The target is the antibiotic biosynthesis monooxygenase from Ktedonobacterales.

Target sequence: MIIVVFKHRPRAGVNLQEYDQFIKDLYLLGKQIPGFLSVSEYSAENGDRVAIEHFATMQALEQWRAFPEHIRMIQLGWERFYGSYTAQVCTTVSSVSWSVDSPVVKEEKG

Starting antibody Fv, with the heavy chain (HC) and light chain (LC) each numbered sequentially: VH: QVQLQESGPGLVAPSQSLSITCTVSGFSLTEYDVNWVRQPPGKGLEWLGMITPSGTTYYNSALKSRLSISKDNSKSQVFLKMNSLHTDDTARYYCAREDWYKLDYWGQGTTVTVSS VL: DIVLTQSPASLSASVGETVTITCRASGNIAFVLAWYQQKQGKSPQLLVYYIKKLADGVPSRFSGSGSGTQYSLKINSLQPDDFGSYYCQHLFDRPYTFGGGTKLEIK

This is the structural model for those sequences.
Amino acid sequence: MIIVVFKHRPRAGVNLQEYDQFIKDLYLLGKQIPGFLSVSEYSAENGDRVAIEHFATMQALEQWRAFPEHIRMIQLGWERFYGSYTAQVCTTVSSVSWSVDSPVVKEEKG
Amino acid sequence: QVQLQESGPGLVAPSQSLSITCTVSGFSLTEYDVNWVRQPPGKGLEWLGMITPSGTTYYNSALKSRLSISKDNSKSQVFLKMNSLHTDDTARYYCAREDWYKLDYWGQGTTVTVSS
Amino acid sequence: DIVLTQSPASLSASVGETVTITCRASGNIAFVLAWYQQKQGKSPQLLVYYIKKLADGVPSRFSGSGSGTQYSLKINSLQPDDFGSYYCQHLFDRPYTFGGGTKLEIK
């Protein structure tokens, strides 16, 4: 399991509806990559955004990075949409989950 | 400090095989791509191929039938093999690290002469 | 395969002059164009990436520009240390390719 933490902030003055559509279109492209498992989007009150991307393998992330349509979207983001961003590639050391509907805690390593 | 260093045979006869080792330090082969590039005497740079962190390989279209790239992550080594050598394969051979769409660090290169 | 056509193949210039080297791609390569400098007898070194970003330690008299299929490297106020060969490269799609090179010589 490869996790990418993509933190991003819209460029000052950008139309936020267009920004949101740009991010949606980016991740619609991601679905074409075998092993792109999911993405969750989060927004902070200060305007920062975070995407948590899950890839089954490093090879899937490599395919995403090399995908020509993704490269073109990176360029478009730099030209029109992003104010700033960082991307951190991570692996899971351990995990635990809990819900009110299933109170048993399970730990996953790896 | 990021370093790459090529080690090769120097002189090789035509029709034989070439093997070059790229030894890296200051970074992990599980995190960065490594590219192979050659330069014939007095000529330009020619991309040969590359290997990704997961071990996927890509090759120059004209040379792919003669090339093989592999690596050993635990030894920090990348290997280039070229079969069926011609005198036209005489060149300086480089390995270079790829980081986010650029070759940011290069080895010093090793000269291979293909001659009988 | 994307072909990069670099011009001129050689160029003579004096210290203090401004020169421009061009690189034309046979297809759109987005932002993934880099320039390398190679001094006589040395390995290539990254000079410019992402069309116009300078590598660490590269002086601001170097600049890259271009879009789509046309790219340029400009060197303002040439210094003695700038003479050597220059190569463009794309990393948009495999296989990657280099331009044919430009040899910059002192006049």
């Amino acid at each position: 399991m490869i996790i990418v933490v993509f933190k991003h902030r819209p460029r000052a003055g950008v139309n936020l509806q267009e920004y949101d559509q740009f991010i949606k279109d980016l991740y619609l492209l991601g679905k074409q990559i075998p092993g792109f498992l999911s993405v969750s989007e989060y927004s902070a009150e200060n305007g920062d955004r975070v995407a948590i991307e899950h890839f089954a393998t490093m090879q899937a992330l490599e395919q995403w990075r090399a995908f020509p349509e993704h490269i073109r979207m990176i360029q478009l983001g730099w030209e029109r949409f992003y104010g700033s961003y960082t991307a951190q590639v991570c692996t899971t050391v351990s995990s635990v989950s809990w819900s009110v509907d299933s109170p048993v805690v399970k730990e996953e390593k790896g | 400090q990021v370093q790459l260093q090529e080690s090769g045979p120097g002189l090789v006869a035509p029709s034989q095989s070439l093997s070059i080792t790229c030894t890296v330090s200051g970074f992990s082969l599980t995190e960065y791509d490594v590219n192979w590039v050659r330069q014939p005497p007095g000529k330009g740079l020619e991309w040969l191929g590359m290997i990704t962190p997961s071990g996927t390989t890509y090759y120059n279209s004209a040379l792919k039938s003669r090339l093989s790239i592999s690596k050993d992550n635990s030894k920090s080594q990348v290997f280039l093999k070229m079969n069926s050598l011609h005198t036209d394969d005489t060149a300086r051979y480089y390995c270079a690290r790829e980081d986010w769409y650029k070759l940011d660090y290069w080895g010093q290169g090793t000269t291979v002469t293909v001659s009988s | 395969d994307i072909v990069l056509t670099q011009s001129p193949a050689s160029l003579s210039a004096s210290v203090g002059e401004t020169v421009t080297i061009t690189c034309r791609a046979s297809g759109n390569i987005a932002f993934v164009l880099a320039w390398y400098q190679q001094k006589q007898g040395k390995s290539p070194q990254l000079l410019v990436y992402y069309i116009k970003k300078l590598a660490d330690g590269v002086p601001s008299r170097f600049s890259g520009s271009g879009s789509g299929t046309q790219y340029s490297l400009k060197i303002n106020s040439l210094q003695p240390d700038d003479f050597g060969s220059y190569y463009c490269q794309h990393l948009f799609d495999r296989p990657y390719t280099f331009g044919g090179g430009t040899k910059l010589e002192i006049k």

Every structure and every effect on binding here is a computed prediction, not a measurement.

## Mutant 1

Problem: Is HC Tyr101Glu/LC Tyr50Leu predicted to improve on the parent sequence?

Solution: No, it is a large predicted step backward. In the parent, HC Tyr101 hydrogen-bonds to the backbone of target Arg65 and rests against target Ile71, while LC Tyr50 lies against target Trp78. The mutant cannot be placed reliably on the target. Losing the aromatic rings probably costs useful packing, but we cannot divide the blame between the swaps.

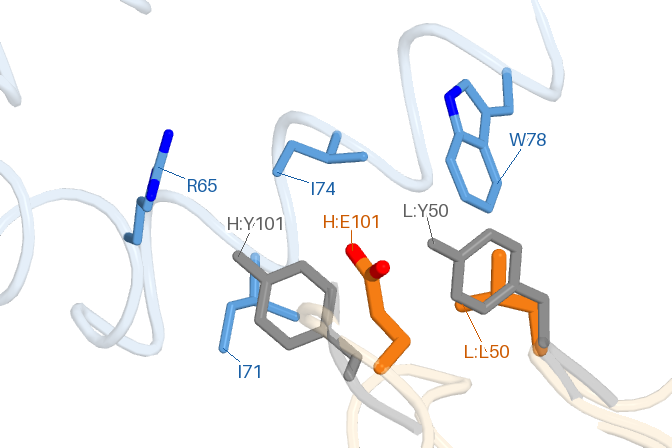
HC Tyr101Glu/LC Tyr50Leu laid onto the parent's pose near target Arg65, Ile71, Ile74 and Trp78, with old side chains gray, new ones orange and target residues blue. Each close-up shows one of several predicted models, with close polar atoms joined by dashes; the discussion ignores those that don't recur across predictions.

## Mutant 2

Problem: How does LC Tyr50Pro alter the interaction with the target?

Solution: The predicted interaction is greatly diminished. The parent's tyrosine meets target Trp78, whereas the mutant has no dependable binding geometry. Proline offers little surface to a broad indole ring and restricts the backbone, so it may both remove the contact and distort CDR-L2.

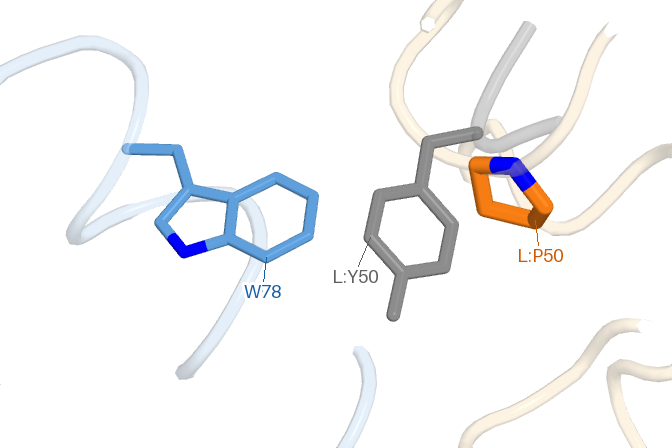
LC Tyr50Pro laid onto the parent's pose beside target Trp78.

## Mutant 3

Problem: How would HC Thr56Val/LC Leu91Phe change the interaction?

Solution: It is predicted to strengthen it. HC Thr56 hydrogen-bonds to target Gln59, and valine, similar in shape but lacking the hydroxyl, trades that bond for nonpolar contact with the same residue. LC Leu91 has no consistent target contact, while phenylalanine just grazes target Ile71. HC Tyr101 also gains packing against target Arg65.

A closer fit may outweigh the lost hydrogen bond, though neither swap can claim the gain alone. Both are carried into the new parent sequence.

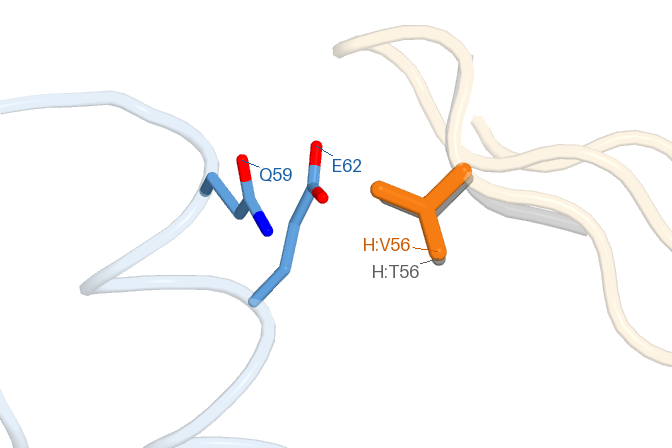
HC Thr56Val with target Gln59 and Glu62.

## Mutant 4

Problem: Consider HC Pro53Ile. Is it worth making?

Solution: Probably not, as binding is predicted to fall. This CDR-H2 proline nestles against target Met58 and Glu62. Isoleucine gives up that packing and makes a backbone hydrogen bond to Glu62. Elsewhere, LC Ala30 comes against target Arg72, and HC Asp33 ends up close to Glu62, bringing negative charges together. The lost packing and the repulsion plausibly cost more than the new contacts repay, and proline stays.

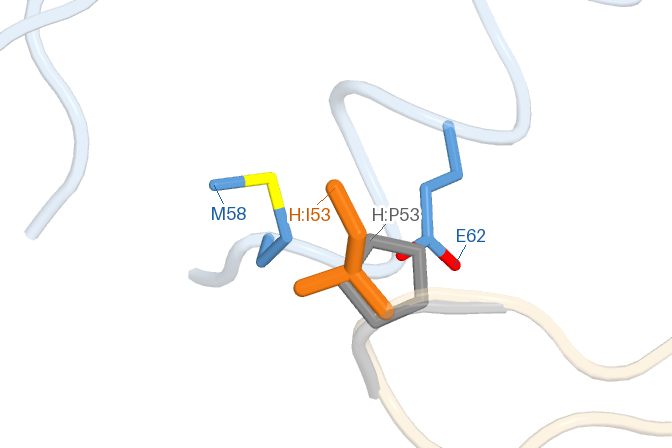
HC Pro53Ile with target Met58 and Glu62.

## Mutant 5

Problem: If you tried HC Asp33Asn/LC Phe31Met, what would you anticipate for binding?

Solution: A steep predicted decline. HC Asp33 only brushes target Arg65, but LC Phe31 covers Ile71, Ile74, Gln75 and Trp78 on a target helix. With both swapped, the position of the antibody becomes uncertain. Flexible methionine may fill that patch less well than a flat ring, and asparagine removes a charge that could attract Arg65. This mutant cannot separate those possibilities.

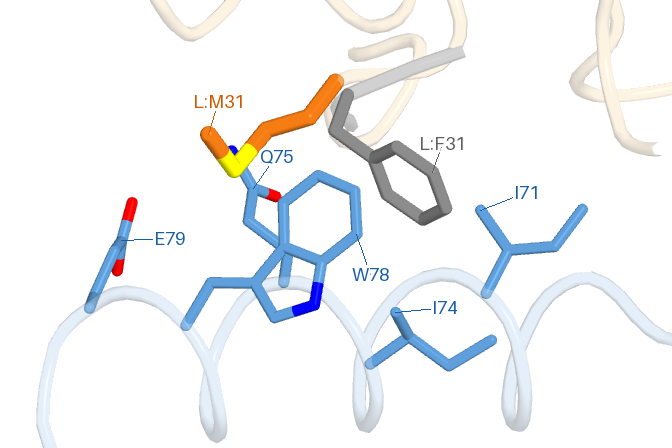
LC Phe31Met laid onto the parent's pose near target Ile71, Ile74, Gln75, Trp78 and Glu79.

## Mutant 6

Problem: Does the prediction put HC Thr52Glu ahead of the parent sequence?

Solution: No, far behind. HC Thr52 sits against target Glu62 and hydrogen-bonds to it, and the mutant yields no trustworthy complex. Glutamate replaces a short hydrogen-bond donor with a longer, negatively charged side chain, so repulsion from Glu62 is the likely cause.

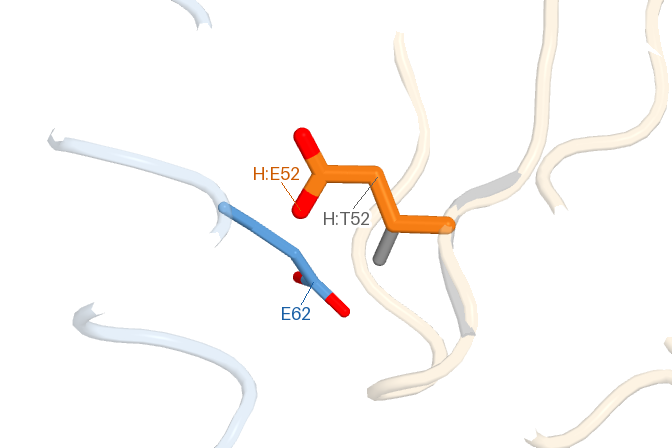
HC Thr52Glu laid onto the parent's pose beside target Glu62.

## Mutant 7

Problem: What does LC Phe31Thr do to the interaction?

Solution: It sharply diminishes it in the prediction. The phenyl ring spans target Ile71, Ile74, Gln75 and Trp78, and with threonine there the docking is unreliable. A small, partly polar side chain probably leaves this mostly hydrophobic patch uncovered. Here the swap is made alone, so we can say that the design is sensitive to this position.

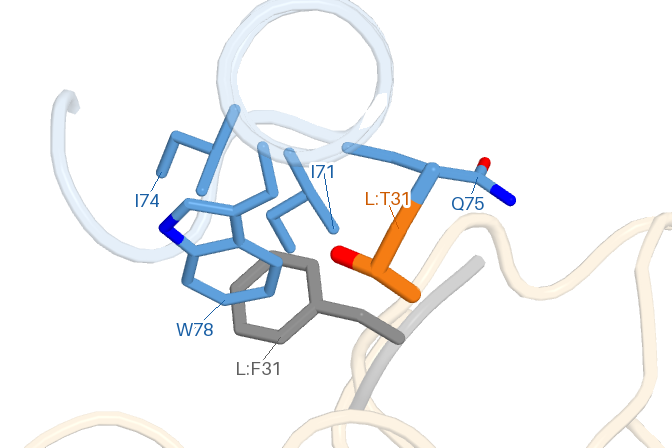
LC Phe31Thr with target Ile71, Ile74, Gln75 and Trp78.

## Mutant 8

Problem: What effect would HC Ser54Gln have on binding?

Solution: It is expected to weaken it severely. HC Ser54 tucks against target Gln59 and hydrogen-bonds to target Glu62 through both backbone and side chain. No convincing arrangement emerges for the mutant. Glutamine can donate hydrogen bonds too, but its amide sits much farther from the backbone, probably too far for such a close approach.

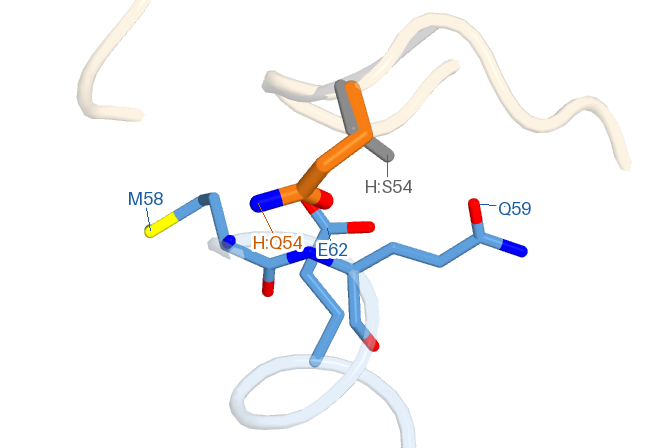
HC Ser54Gln laid onto the parent's pose near target Met58, Gln59 and Glu62.

## Mutant 9

Problem: Is HC Trp100Gln/LC Phe92Tyr worthwhile?

Solution: Not for binding, where essentially no change is expected. HC Trp100 leans on target Arg65, whereas glutamine makes no lasting contact, and HC Tyr101 loses its packing against Arg65 as well. At LC position 92, tyrosine keeps the phenylalanine's contacts with target Pro68, Ile71 and Arg72 and adds a hydrogen bond to Arg72. A loss and a gain may cancel, or both may be small. Neither swap is kept.

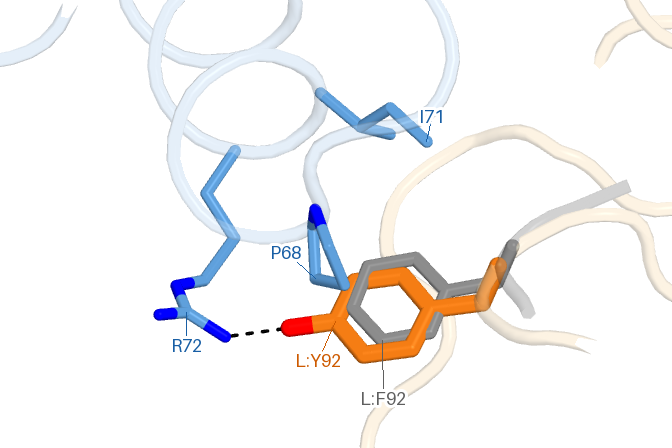
LC Phe92Tyr with target Pro68, Ile71 and Arg72.

## Mutant 10

Problem: What outcome would you expect from LC Phe31Gln?

Solution: A large decline in predicted binding. The parent's ring lies across target Ile71, Ile74, Gln75 and Trp78, while the mutant's placement is unresolved. Glutamine reaches farther than threonine but brings a polar amide to a largely greasy surface. Together with the threonine and methionine mutants, this suggests that the patch needs a broad, rigid, nonpolar face.

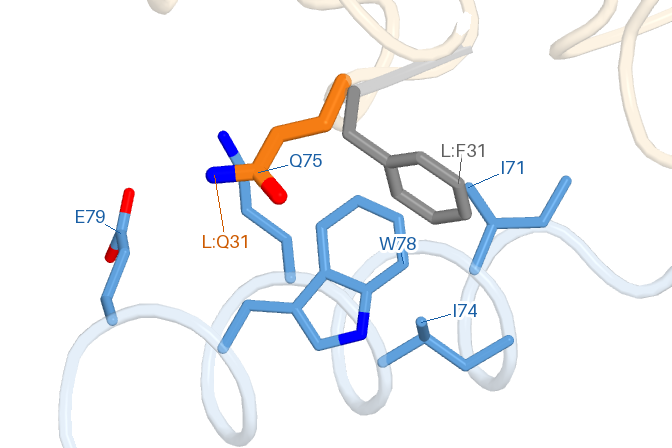
LC Phe31Gln laid onto the parent's pose near target Ile71, Ile74, Gln75, Trp78 and Glu79.

## Mutant 11

Problem: Is LC Ala30Asp a predicted improvement on the parent sequence?

Solution: No, it is a major predicted setback. LC Ala30 touches target Gln75, and the aspartate mutant has no well-defined bound position. Nearby target Arg72 might seem to invite an acid, but a carboxylate is costly to strip of water unless it pairs well. It may also crowd the helix and disturb neighboring LC Phe31.

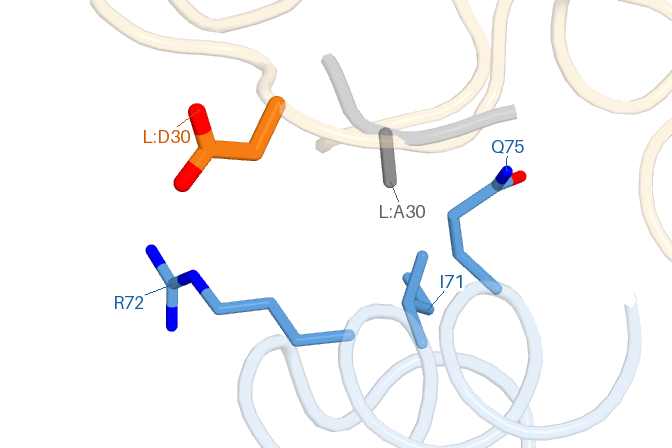
LC Ala30Asp with target Ile71, Arg72 and Gln75.

## Mutant 12

Problem: How is the interaction affected by HC Ser54His?

Solution: It is predicted to be much diminished. Serine fits against target Gln59 and hydrogen-bonds to target Glu62, but histidine leaves the complex in doubt. Like glutamine, it can donate a hydrogen bond and is much larger than serine, which points to size as the likely obstacle for both.

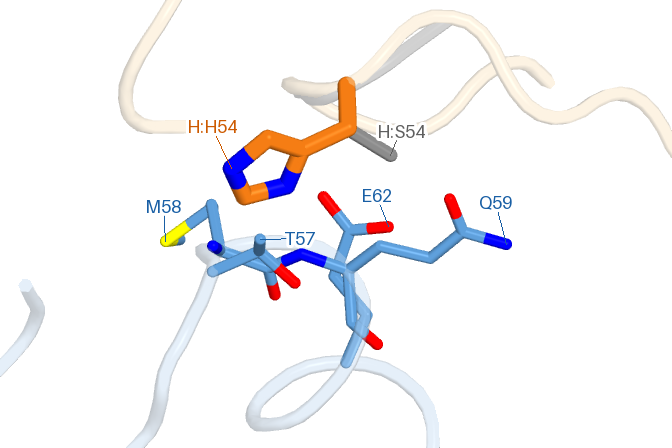
HC Ser54His laid onto the parent's pose near target Thr57, Met58, Gln59 and Glu62.

## Mutant 13

Problem: How would HC Trp100Tyr change binding?

Solution: It is predicted to strengthen it. Tryptophan in this CDR-H3 position only packs against target Arg65, whereas tyrosine both packs against it and hydrogen-bonds to it. HC Tyr101 gives up its own packing with Arg65, and LC Asp93 regains a contact with target Pro68 that it makes in the starting design.

A ring carrying a hydroxyl probably suits arginine, which offers both a flat face and hydrogen-bond donors. This mutant becomes the parent sequence.

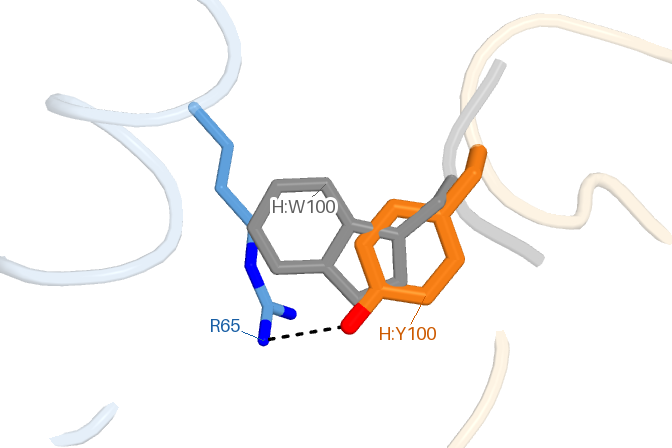
HC Trp100Tyr with target Arg65.

## Mutant 14

Problem: What about LC Asp93Glu? Is it worth it?

Solution: Probably, yes, since a gain in binding is predicted. The CDR-L3 aspartate rests against target Pro68, while glutamate, with the same charge and an extra methylene, makes no persistent target contact. The contacts do not explain the gain. The swap joins the parent sequence.

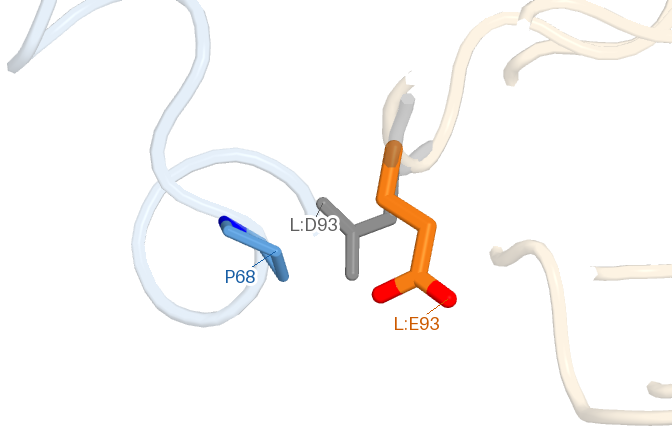
LC Asp93Glu with target Pro68.

## Mutant 15

Problem: What would you anticipate from HC Tyr100Arg/LC Val32Gln?

Solution: A pronounced drop in predicted binding. HC Tyr100 lies against target Arg65 and hydrogen-bonds to it, and LC Val32 touches target Ile71. The mutant has no credible docked structure. Arginine could be repelled by Arg65, and glutamine puts a polar group against a hydrophobic residue. Either or both may be responsible, and neither is kept.

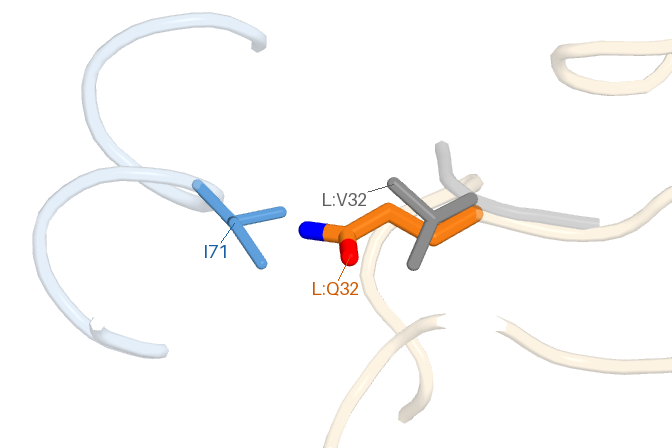
LC Val32Gln laid onto the parent's pose beside target Ile71.

## What the target wants

The best design overall is mutant 14, carrying HC Thr56Val/Trp100Tyr and LC Leu91Phe/Asp93Glu. It is predicted to bind far better than the starting antibody, and its interface is modelled with confidence.

Final sequence: VH: QVQLQESGPGLVAPSQSLSITCTVSGFSLTEYDVNWVRQPPGKGLEWLGMITPSGVTYYNSALKSRLSISKDNSKSQVFLKMNSLHTDDTARYYCAREDYYKLDYWGQGTTVTVSS VL: DIVLTQSPASLSASVGETVTITCRASGNIAFVLAWYQQKQGKSPQLLVYYIKKLADGVPSRFSGSGSGTQYSLKINSLQPDDFGSYYCQHFFERPYTFGGGTKLEIK

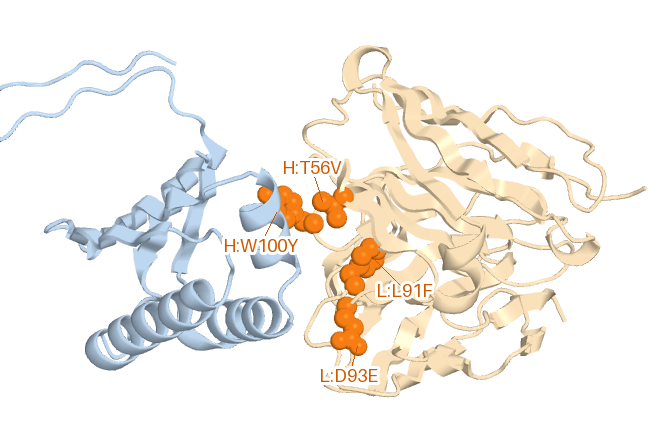
The whole final complex, with the target pale blue, the binder pale orange and side chains that differ from the start as orange spheres.

Around target Gln59 and Glu62, the predictions favor a compact CDR-H2. HC Thr52 and Ser54 supply small hydroxyl donors to Glu62, Pro53 does better than isoleucine, and Val56 lies against Gln59. At target Arg65 they favor tyrosines, with HC Tyr100 engaging the arginine and HC Tyr101 bonding to its backbone while reaching target Ile71.

From target Pro68 to Trp78, they favor aromatic and nonpolar cover. LC Phe31 spans Ile71, Ile74, Gln75 and Trp78, LC Tyr50 meets Trp78, and LC Phe92 covers Pro68, Ile71 and Arg72, with small LC Ala30 and Val32 alongside. LC Phe91 and Glu93 belong to the best design, but neither makes a firm target contact.

The predictions disfavor acids at HC 52 or LC 30, larger side chains at HC 54, and loss of the ring at LC 31 or 50. On weaker evidence from paired swaps, they also argue against glutamate at HC 101, a positive charge facing target Arg65 and a polar side chain at LC 32.